# Design review: a minibinder against the MJ1085 RNase NYN domain

The target is the RNase NYN domain of the uncharacterized protein MJ1085 from Methanocaldococcus jannaschii.

Target sequence: RRIVIIDAISVLNNMHNLSPNSIENLIKKIKNAGFKNIITVMDTVTYYKIKGKDICRFLANECNIKVSKSKDEAYKLIIEYIKNFGALVISNASFKDYIIKDSKLFYKDIKEYIIPFIVENGE

Starting binder sequence: MLRVEDFEDVDEDDEDAQAEAVEEIMVALHERFSSDVVNVVVQIDLPVGDREGEGPALLALAELYEELVEKSEEEGASNEELLEWAQRVLREHQ

Backbone model:
Amino acid sequence: RRIVIIDAISVLNNMHNLSPNSIENLIKKIKNAGFKNIITVMDTVTYYKIKGKDICRFLANECNIKVSKSKDEAYKLIIEYIKNFGALVISNASFKDYIIKDSKLFYKDIKEYIIPFIVENGE
Amino acid sequence: MLRVEDFEDVDEDDEDAQAEAVEEIMVALHERFSSDVVNVVVQIDLPVGDREGEGPALLALAELYEELVEKSEEEGASNEELLEWAQRVLREHQ
């Protein structure tokens, strides 16, 4: 029932190959942990980079996808999901530039929902 | 308003022009339709257009945009009706 957001901008930019195995394994782990509501958020640049590739069929079938006009809009959207729904976010982004306007107290709360990952070792 | 014919002249060998056109359509979608509708459109369109020569992936996105505009303007479809239509199309592609 809890929403899990994949920051595709961070995830795909940190994967030097766009291998379906990396994202597929991540999504499988999320589902195996019992999370059914997976939303993948990206910008139009990332969308263009992956459109038509094999990974896209998996993403379209296994999660909801949201494409924002820009990276800034994508990260603002992610913050709104945390604020409004308590979403967990898989990302290596700091988000500091997008929430400093609200307060440091809010940033502290947001940070607890962000789950960083390590990708360069293959998994 | 964007039309499919506006993109028929985009040079298929010019990847920068293709990318710019995709961005233009995506911006137009976000300006005209709710994020919920655009999200479903993206799920329909994301697997379309294998770069290995399936060719007109750009036109597929433009066609979805035109269909949405047609339903909004000619049929008077509300945002909820557009969303329902898009979700139906998505299920048919799955």
């Amino acid at each position: 029932r809890r929403i899990v957001i994949i920051d595709a901008i961070s995830v795909l930019n940190n994967m030097h190959n766009l291998s379906p195995n990396s994202i597929e394994n991540l999504i499988k782990k999320i589902k195996n942990a019992g999370f059914k509501n997976i939303i993948t958020v990206m910008d139009t640049v990332t969308y263009y980079k992956i459109k038509g590739k094999d990974i896209c069929r998996f993403l379209a079938n296994e999660c909801n996808i949201k494409v924002s006009k820009s990276k800034d809009e994508a990260y603002k959207l992610i913050i709104e999901y945390i604020k409004n729904f308590g979403a967990l976010v898989i990302s290596n982004a700091s988000f500091k530039d997008y929430i400093i306007k609200d307060s440091k107290l809010f940033y502290k709360d947001i940070k607890e929902y962000i789950i960083p990952f390590i990708v360069e070792n293959g998994e | 308003m964007l039309r499919v014919e506006d993109f028929e002249d985009v040079d298929e060998d010019d990847e920068d022009a293709q990318a710019e056109a995709v961005e233009e359509i995506m911006v137009a979608l976000h300006e005209r339709f709710s994020s919920d509708v655009v999200n479903v459109v993206v799920q329909i369109d994301l697997p379309v257009g294998d770069r290995e020569g399936e060719g007109p992936a750009l036109l597929a996105l433009a066609e979805l945009y035109e269909e949405l505009v047609e339903k909004s303007e000619e049929e008077g479809a509300s945002n909820e009706e557009l969303l329902e239509w898009a979700q139906r199309v998505l299920r048919e592609h799955q």

Every structure and every change in binding described here is computed, not measured.

## E23N+D45L+D50H

The starting design is the first reference, the best binder so far, on which each mutant is built and against which it is judged. It has no reliable placement on the target, so its residues have no assignable contacts. This mutant removes acidic side chains from the binder's helix 1 (E23), helix 2 (D45) and the following loop (D50).

For the E23N+D45L+D50H variant, the predicted affinity holds steady at the same poor level. Trimming negative charge here yields no defined interface, and the swaps are dropped.

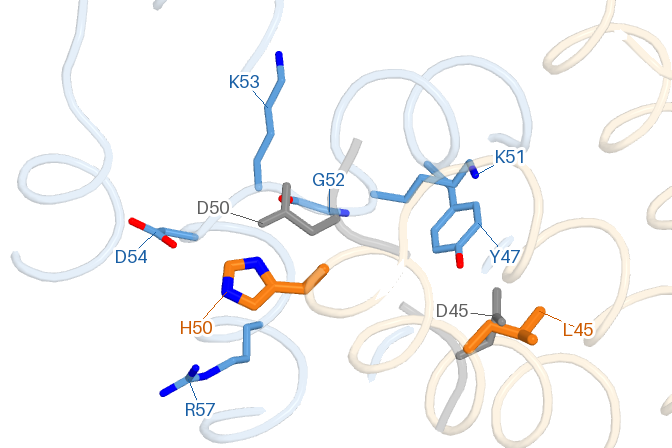
D45L and D50H near target Y47, K51 and R57, with old side chains in gray, new ones in orange and target residues in blue. In every panel, a dashed line is a polar contact in that particular model; the text follows the consensus of the predictions, so the two can differ.

## V22M+L46F+P47Q

Binder V22 in helix 1 becomes a longer, flexible methionine, while loop residues L46 and P47 become an aromatic ring and a polar amide. None has an established partner.

Introduced into this binder, V22M+L46F+P47Q is a neutral change for predicted binding. Losing proline probably loosens the loop, but the docking remains uncertain and the reference stays.

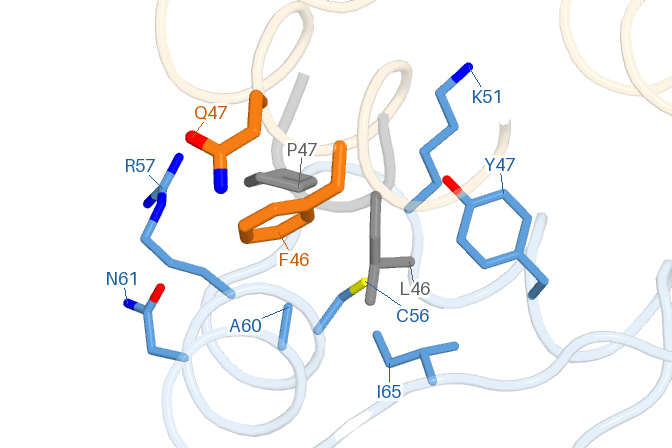
L46F and P47Q with target Y47, C56, R57, A60 and I65.

## Q43E+D45N+A60L

These swaps move a negative charge along binder helix 2, from position 45 to 43, and enlarge the binder's A60 in helix 3. The old contacts are unknown.

Seemingly, this variant's modelled affinity is the same as the reference's. No trustworthy binding mode emerges, and nothing is kept.

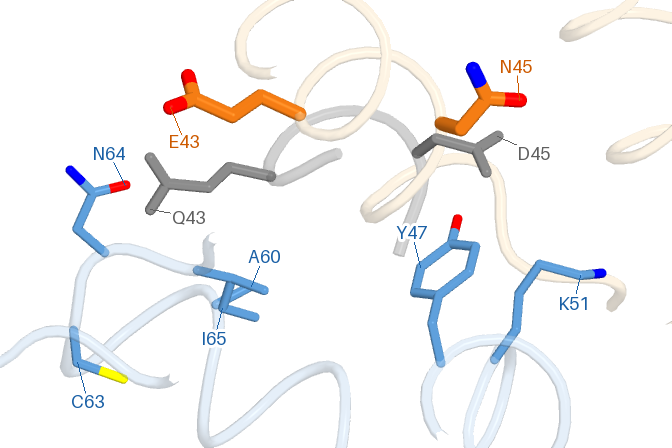
Q43E and D45N with target Y47, K51 and I65.

## M26S+A57W

Binder M26 in helix 1 shrinks to a polar serine, and A57 in helix 3 grows to tryptophan. Neither has a defined contact beforehand.

Variant M26S+A57W is predicted to preserve the poor starting affinity and is set aside. With both designs unplaced, the tie says little about whether the methionine is useful.

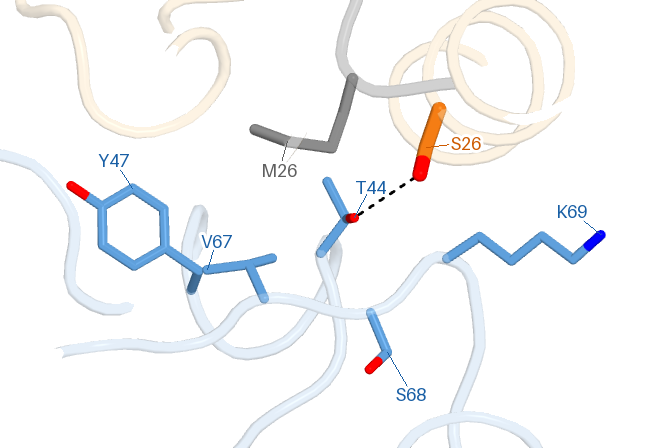
M26S with target T44, Y47, V67 and K69.

## V22E+H30Q+L46W

In binder helix 1, V22 becomes acidic and H30 trades its ring for an amide, while L46 in the loop becomes tryptophan. All start without known partners.

For this variant, the computed affinity stays equally poor. A large aromatic surface on the loop does not settle the complex in this combination, so the reference stands.

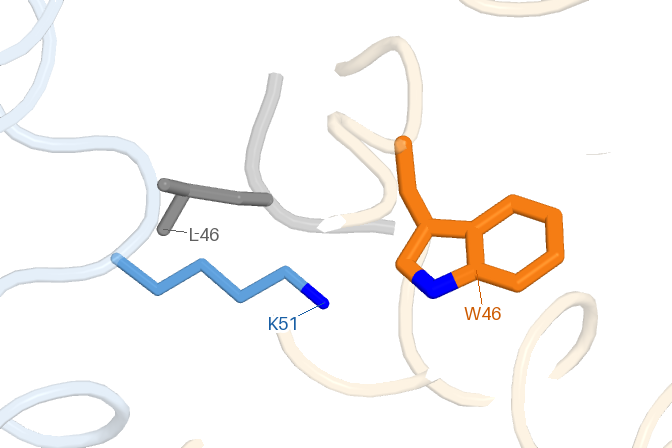
L46W near target K51, with the old binder overlaid on the new pose.

## Q43E+R88E

Binder Q43 in helix 2 and R88 in helix 4, neither with an assigned contact, both become glutamate.

The pair is a neutral change for modelled binding and is discarded. Extra negative charge might seem suited to a lysine-rich target, but general attraction is apparently not enough to select one site.

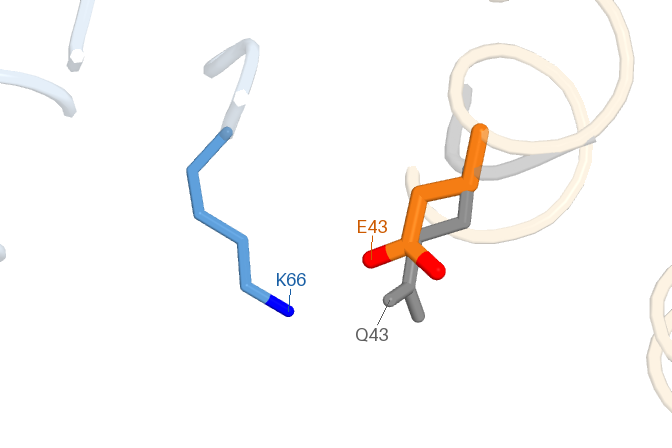
Q43E near target K66, with the old binder overlaid on the new pose.

## N39K

Binder N39 in helix 2, whose partners are undefined, changes from a short amide to a long, positively charged side chain.

The N39K variant's expected affinity appears the same as the reference's. The binder still finds no convincing position, and asparagine stays.

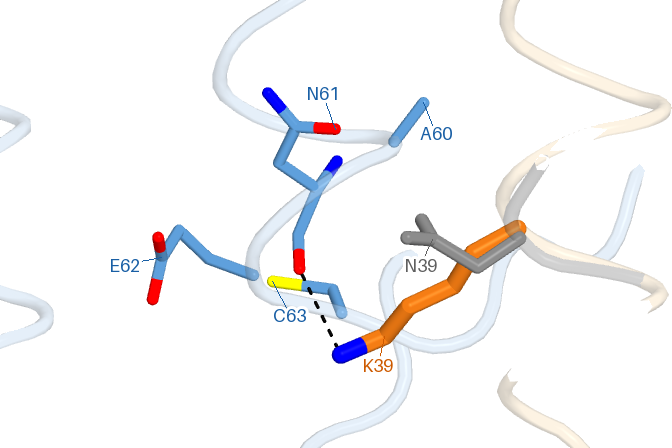
N39K near target A60, N61, E62 and C63, with the old binder superposed on the new pose.

## N39D+R51W

The same helix 2 position now takes an acid, and the binder's loop residue R51 gives up its charge for tryptophan. Neither old residue has a dependable contact.

Variant N39D+R51W is computed to be affinity-preserving, leaving it as poor as the start, and is not kept. Neither charge at position 39 anchors this version of the binder.

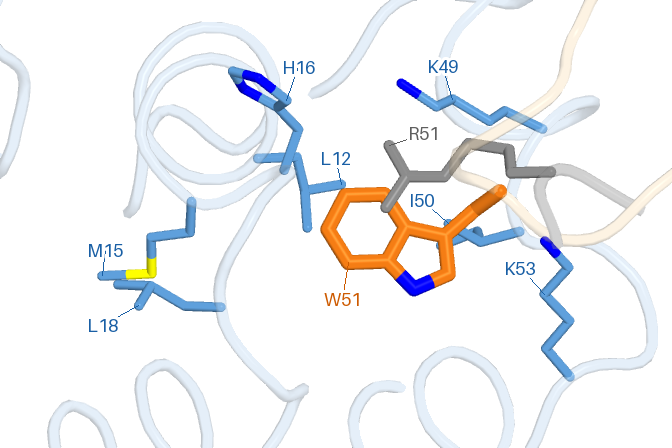
R51W near target L12, M15, H16 and I50, with the old binder superposed on the new pose.

## Q43E+G49L

Glutamate at binder position 43 in helix 2 is paired with leucine in place of the flexible loop residue G49. There are again no prior contacts to compare.

For Q43E+G49L, the predicted affinity holds steady and the docking is unresolved. None of the combinations containing Q43E has helped, and the starting design remains the reference.

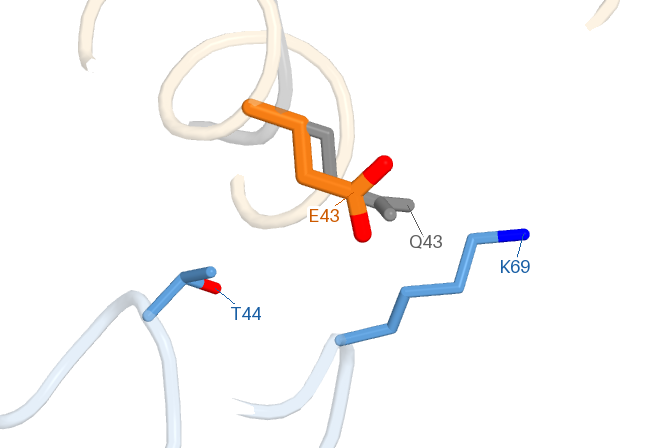
Q43E near target T44 and K69, with the old binder laid over the new pose.

## V22G

This swap removes the branched side chain of binder V22, in helix 1, which has no established contact.

Introduced into this binder, V22G is a slight improvement for predicted binding and becomes the reference. The complex now has a discernible arrangement, with G22 just grazing target Y48. Binder E23 rests on target V45, and binder H30 lies against target S68 and K69 while hydrogen bonding to the V67 backbone. Binder E31 forms a salt bridge with target K69, and binder D45 a hydrogen bond with target Y48.

Glycine usually costs helix stability, so the likely benefit is room for the target's Y48 ring. That would fit the lack of progress with methionine or glutamate here, although both came with other swaps.

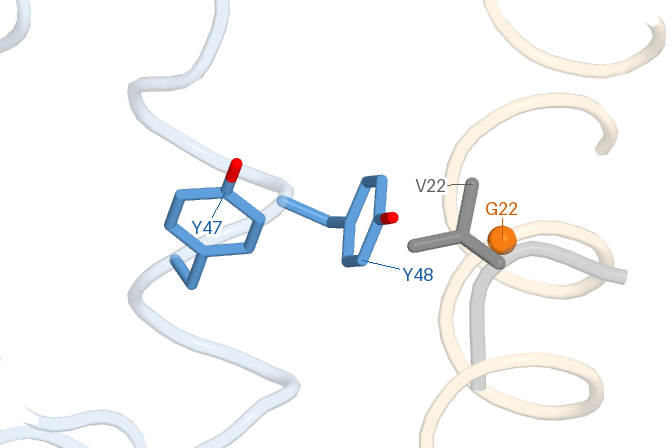
V22G with target Y47 and Y48.

## E23I+H30F

Two polar residues of binder helix 1 become hydrophobic. E23 starts against target V45, while H30 touches target S68 and K69 and hydrogen bonds to the backbone of V67.

Compared with the reference's, this variant's modelled affinity is far higher, and both swaps are carried forward. I23 spreads across target T44, V45 and Y48, and F30 lies on target V67, S68 and K69. The histidine's hydrogen bond is gone, as are the links from binder E31 to target K69 and binder D45 to target Y48.

Burying nonpolar surface probably outweighs those polar losses; even lysine offers a hydrocarbon stalk for a ring to lean on. This mutant cannot divide the credit between its swaps.

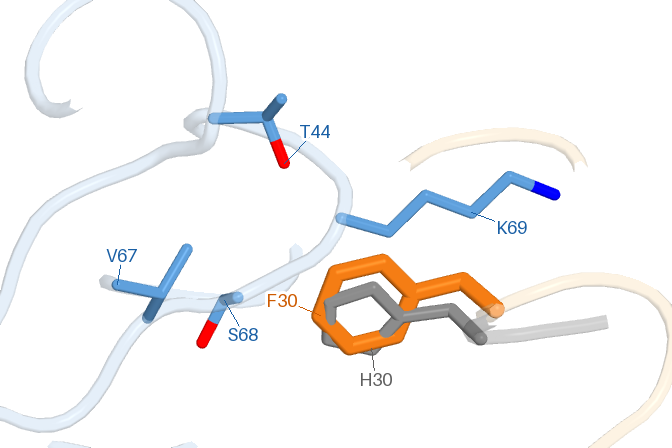
H30F with target T44, V67, S68 and K69.

## I23E+F30E

Both helix 1 positions now become glutamate. In the reference, I23 covers target T44, V45 and Y48, and F30 covers target V67, S68 and K69.

Variant I23E+F30E is predicted to be strongly affinity-lowering and is rejected. The binder no longer docks in any reliable way. A plausible cause is the cost of stripping water from carboxylates where hydrophobic side chains sat, which the nearby target K69 apparently cannot repay.

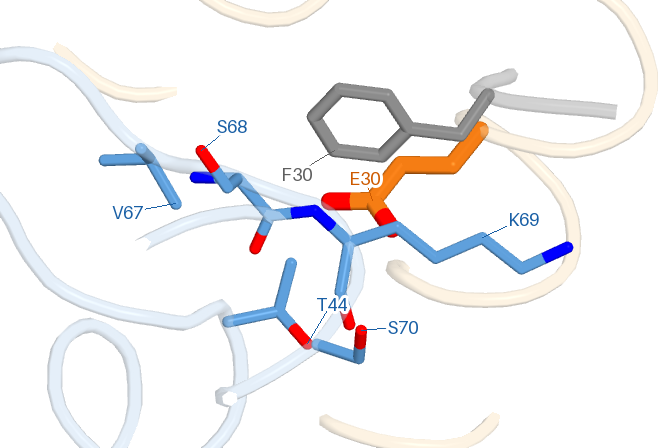
F30E with target T44, V67, S68, K69 and S70.

## N39Q

Binder N39 in helix 2 leans on target K66 and hydrogen bonds to the backbone of target V67. Glutamine lengthens it by one methylene.

For the N39Q variant, the computed affinity holds about steady, and the reference is unchanged. Q39 keeps both interactions. Elsewhere, binder E31 and D45 regain their polar links to target K69 and Y48, and binder P47 meets target C56. Binder F30, V42 and L46 lose touch with target V67, Y47 and I65, respectively. These shifts may cancel or may simply be too small to matter.

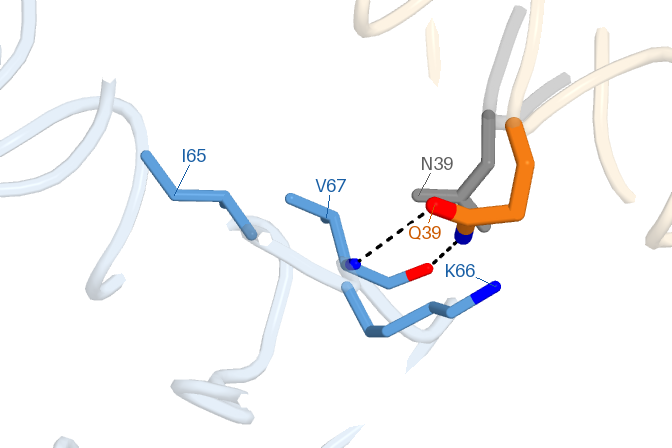
N39Q with target I65, K66 and V67.

## Q18L+A19S+N39Q

In binder helix 1, Q18 has no lasting contact and A19 sits against target Y48. Their swaps join glutamine at position 39, where asparagine engages target K66 and V67.

Together, these swaps are a roughly neutral change for predicted binding and are not adopted. L18 stays out of the interface, S19 hydrogen bonds to the backbone of target Y48, and Q39 behaves as before. Binder E31 and E54 gain salt bridges to target K69 and K51, while binder F30 slips off target V67. The new polar bonds may do little more than replace bonds to water.

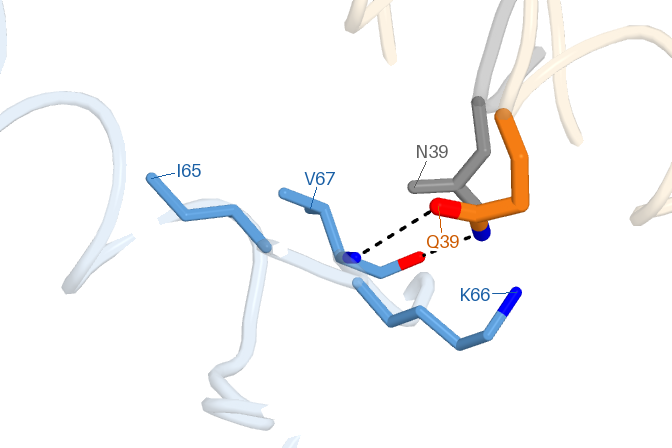
N39Q in the triple mutant, with target I65, K66 and V67.

## N39W

A bulky indole replaces the helix 2 amide of binder N39, which contacts target K66 and the V67 backbone.

Seemingly, the N39W variant's modelled affinity is about the same as the reference's, so the swap is left out. W39 retains both contacts and also reaches target L77. Binder F30 shifts from target V67 to T44, and binder I23 and V42 lose target T44 and Y47. Binder E31 pairs with target K69, and binder P47 touches target C56. Position 39 appears to have room for bulk without rewarding it.

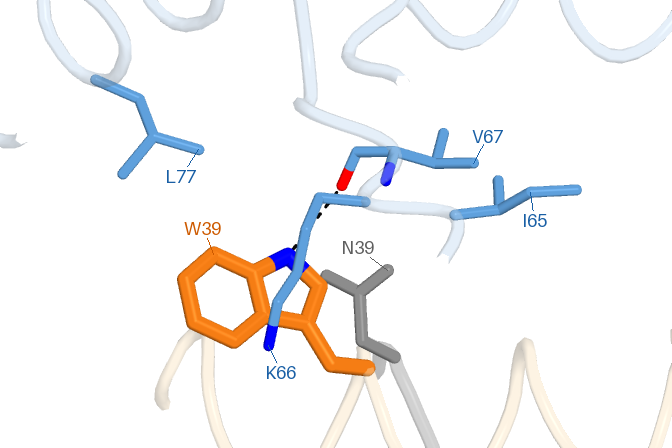
N39W with target I65, K66, V67 and L77.

## I23E+E54D+P56A

Binder I23, nestled against target T44, V45 and Y48, returns to glutamate while F30 remains. The binder's loop residues E54 and P56, neither in regular contact with the target, become aspartate and alanine.

This variant is computed to be roughly affinity-preserving, and the reference stays. E23 still touches target V45 and Y48, though not T44. Target Y48 gains hydrogen bonds from binder D45 and the G22 backbone, while binder N39 stops leaning on target K66.

Glutamate is thus tolerated at 23 in this setting. That points to position 30 as the larger factor in both E23I+H30F and I23E+F30E, although no single swap confirms it.

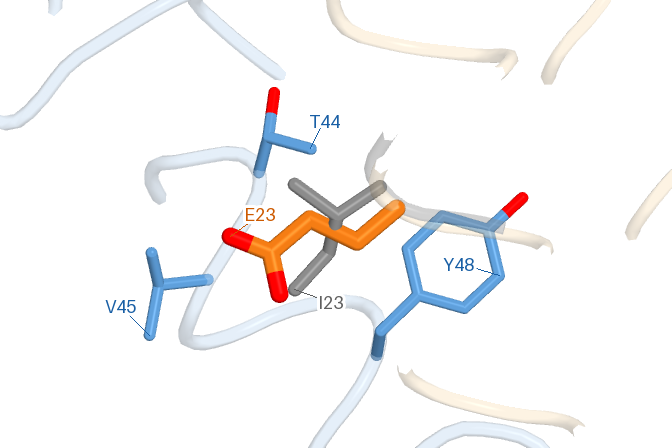
I23E with target T44, V45 and Y48.

## V27Y+N39Q+K71A

Binder V27 in helix 1 only brushes target K69, and binder N39 in helix 2 engages target K66 and V67. The binder's K71, in helix 3, makes no persistent contact.

For the V27Y+N39Q+K71A variant, the predicted affinity improves, and all three swaps enter the reference. Y27 presses against target T44 and K69, while Q39 preserves the asparagine's contacts. Binder P47 gains target C56, and binder F30 and V42 lose target V67 and Y47.

Tyrosine is the likeliest contributor, since its ring covers surface that valine hardly reaches and N39Q alone is neutral. A71 stays clear of the target, but an indirect or combined effect cannot be excluded.

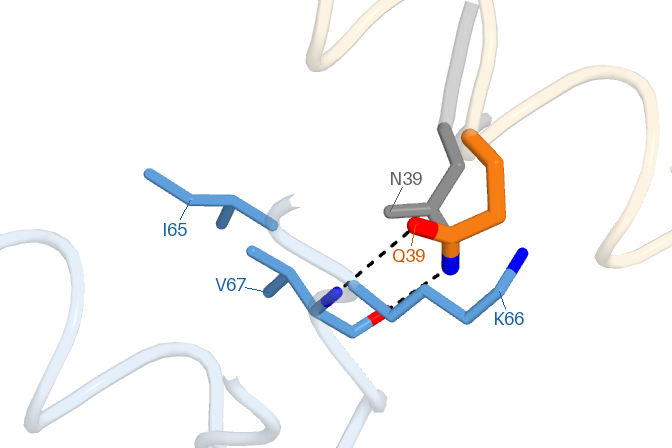
N39Q in this combination, with target I65, K66 and V67.

## I23E+F30E+Q39R

Three binder residues become charged. I23 contacts target T44, V45 and Y48, F30 rests on target S68 and K69, and Q39 meets target K66 and the V67 backbone.

Introduced into this binder, the trio is a large setback for predicted binding and is discarded. No credible complex remains. Arginine could be repelled by target K66, but the two glutamates caused a similar collapse without it. Binder Y27 evidently cannot compensate for this combination.

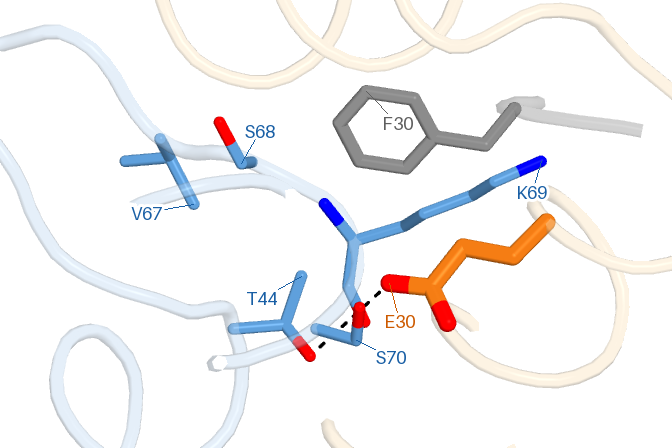
F30E in the triple mutant, with target T44, V67, S68 and K69.

## G22V+Q39Y+V42W

Each swap enlarges a binder residue. G22 in helix 1 lightly touches target Y48. In helix 2, Q39 engages target K66 and the V67 backbone, and V42 sits against target V67.

Compared with the reference's, this variant's expected affinity is far lower, and it is rejected. Its placement is too uncertain to give contacts. Restored valine may crowd target Y48, consistent with the V22G result, and tryptophan at 42 may be too large for its site. Tyrosine at 39 is a weaker suspect because tryptophan fits there, but the effects are not separated.

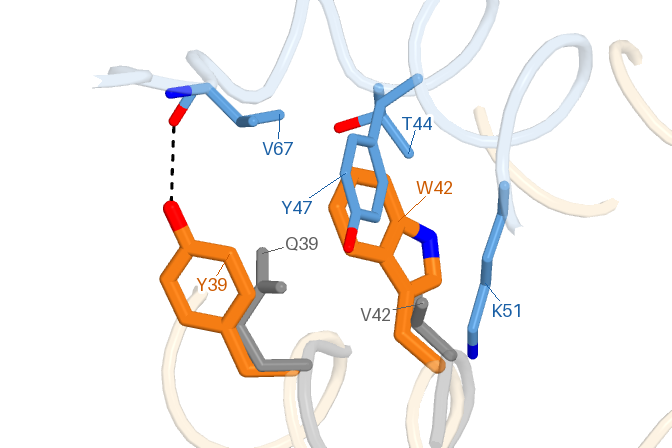
V42W and Q39Y near target T44, Y47, K51 and V67, with the old binder overlaid on the new pose.

## V22G+E23I+V27Y+H30F+N39Q+K71A

The best design overall carries these six swaps. Its predicted binding is far better than the start's, and its interface is modelled with moderate confidence.

Final binder sequence: MLRVEDFEDVDEDDEDAQAEAGIEIMYALFERFSSDVVQVVVQIDLPVGDREGEGPALLALAELYEELVEASEEEGASNEELLEWAQRVLREHQ

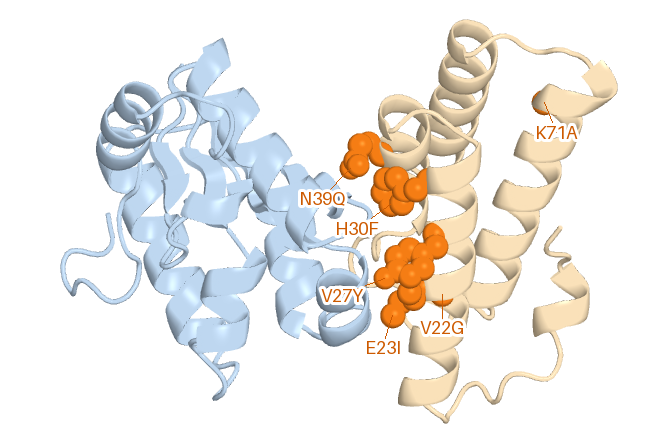
The whole final complex, with the target in pale blue, the binder in pale orange and side chains that differ from the start as orange spheres.

The predictions favor a largely hydrophobic face on binder helix 1. There, A19, I23 and M26 together cover target T44, V45 and Y48, while the binder's Y27 and F30 extend the patch to target S68 and K69. Glycine at binder position 22 has the only gain traced to a single swap, a slight one. Phenylalanine at 30 and tyrosine at 27 are favored by inference from combined swaps. Position 23 suits isoleucine but can accept glutamate.

Helix 2 and its following loop supply a more mixed surface. Binder Q39 and Q43 hydrogen bond to the backbone of the target strand at V67 and I65, and position 39 accepts asparagine, glutamine or tryptophan about equally. Modest nonpolar side chains fill in: binder V42 on target V67, binder L46 on target Y47, A60 and I65, and binder P47 on target C56 and R57. The binder's acidic D45 bonds with target Y47 and K51, and its G49 backbone with target R57. Apart from position 39, these roles rest on the modelled structure, without isolated tests.

The predictions argue against glutamates at binder positions 23 and 30 together, and against adding bulk at 22 and 42, though the evidence at 42 is indirect. Extra salt bridges bring no clear predicted gain. They favor leaving room beside target Y48 and covering target T44, S68 and K69 with aromatic side chains.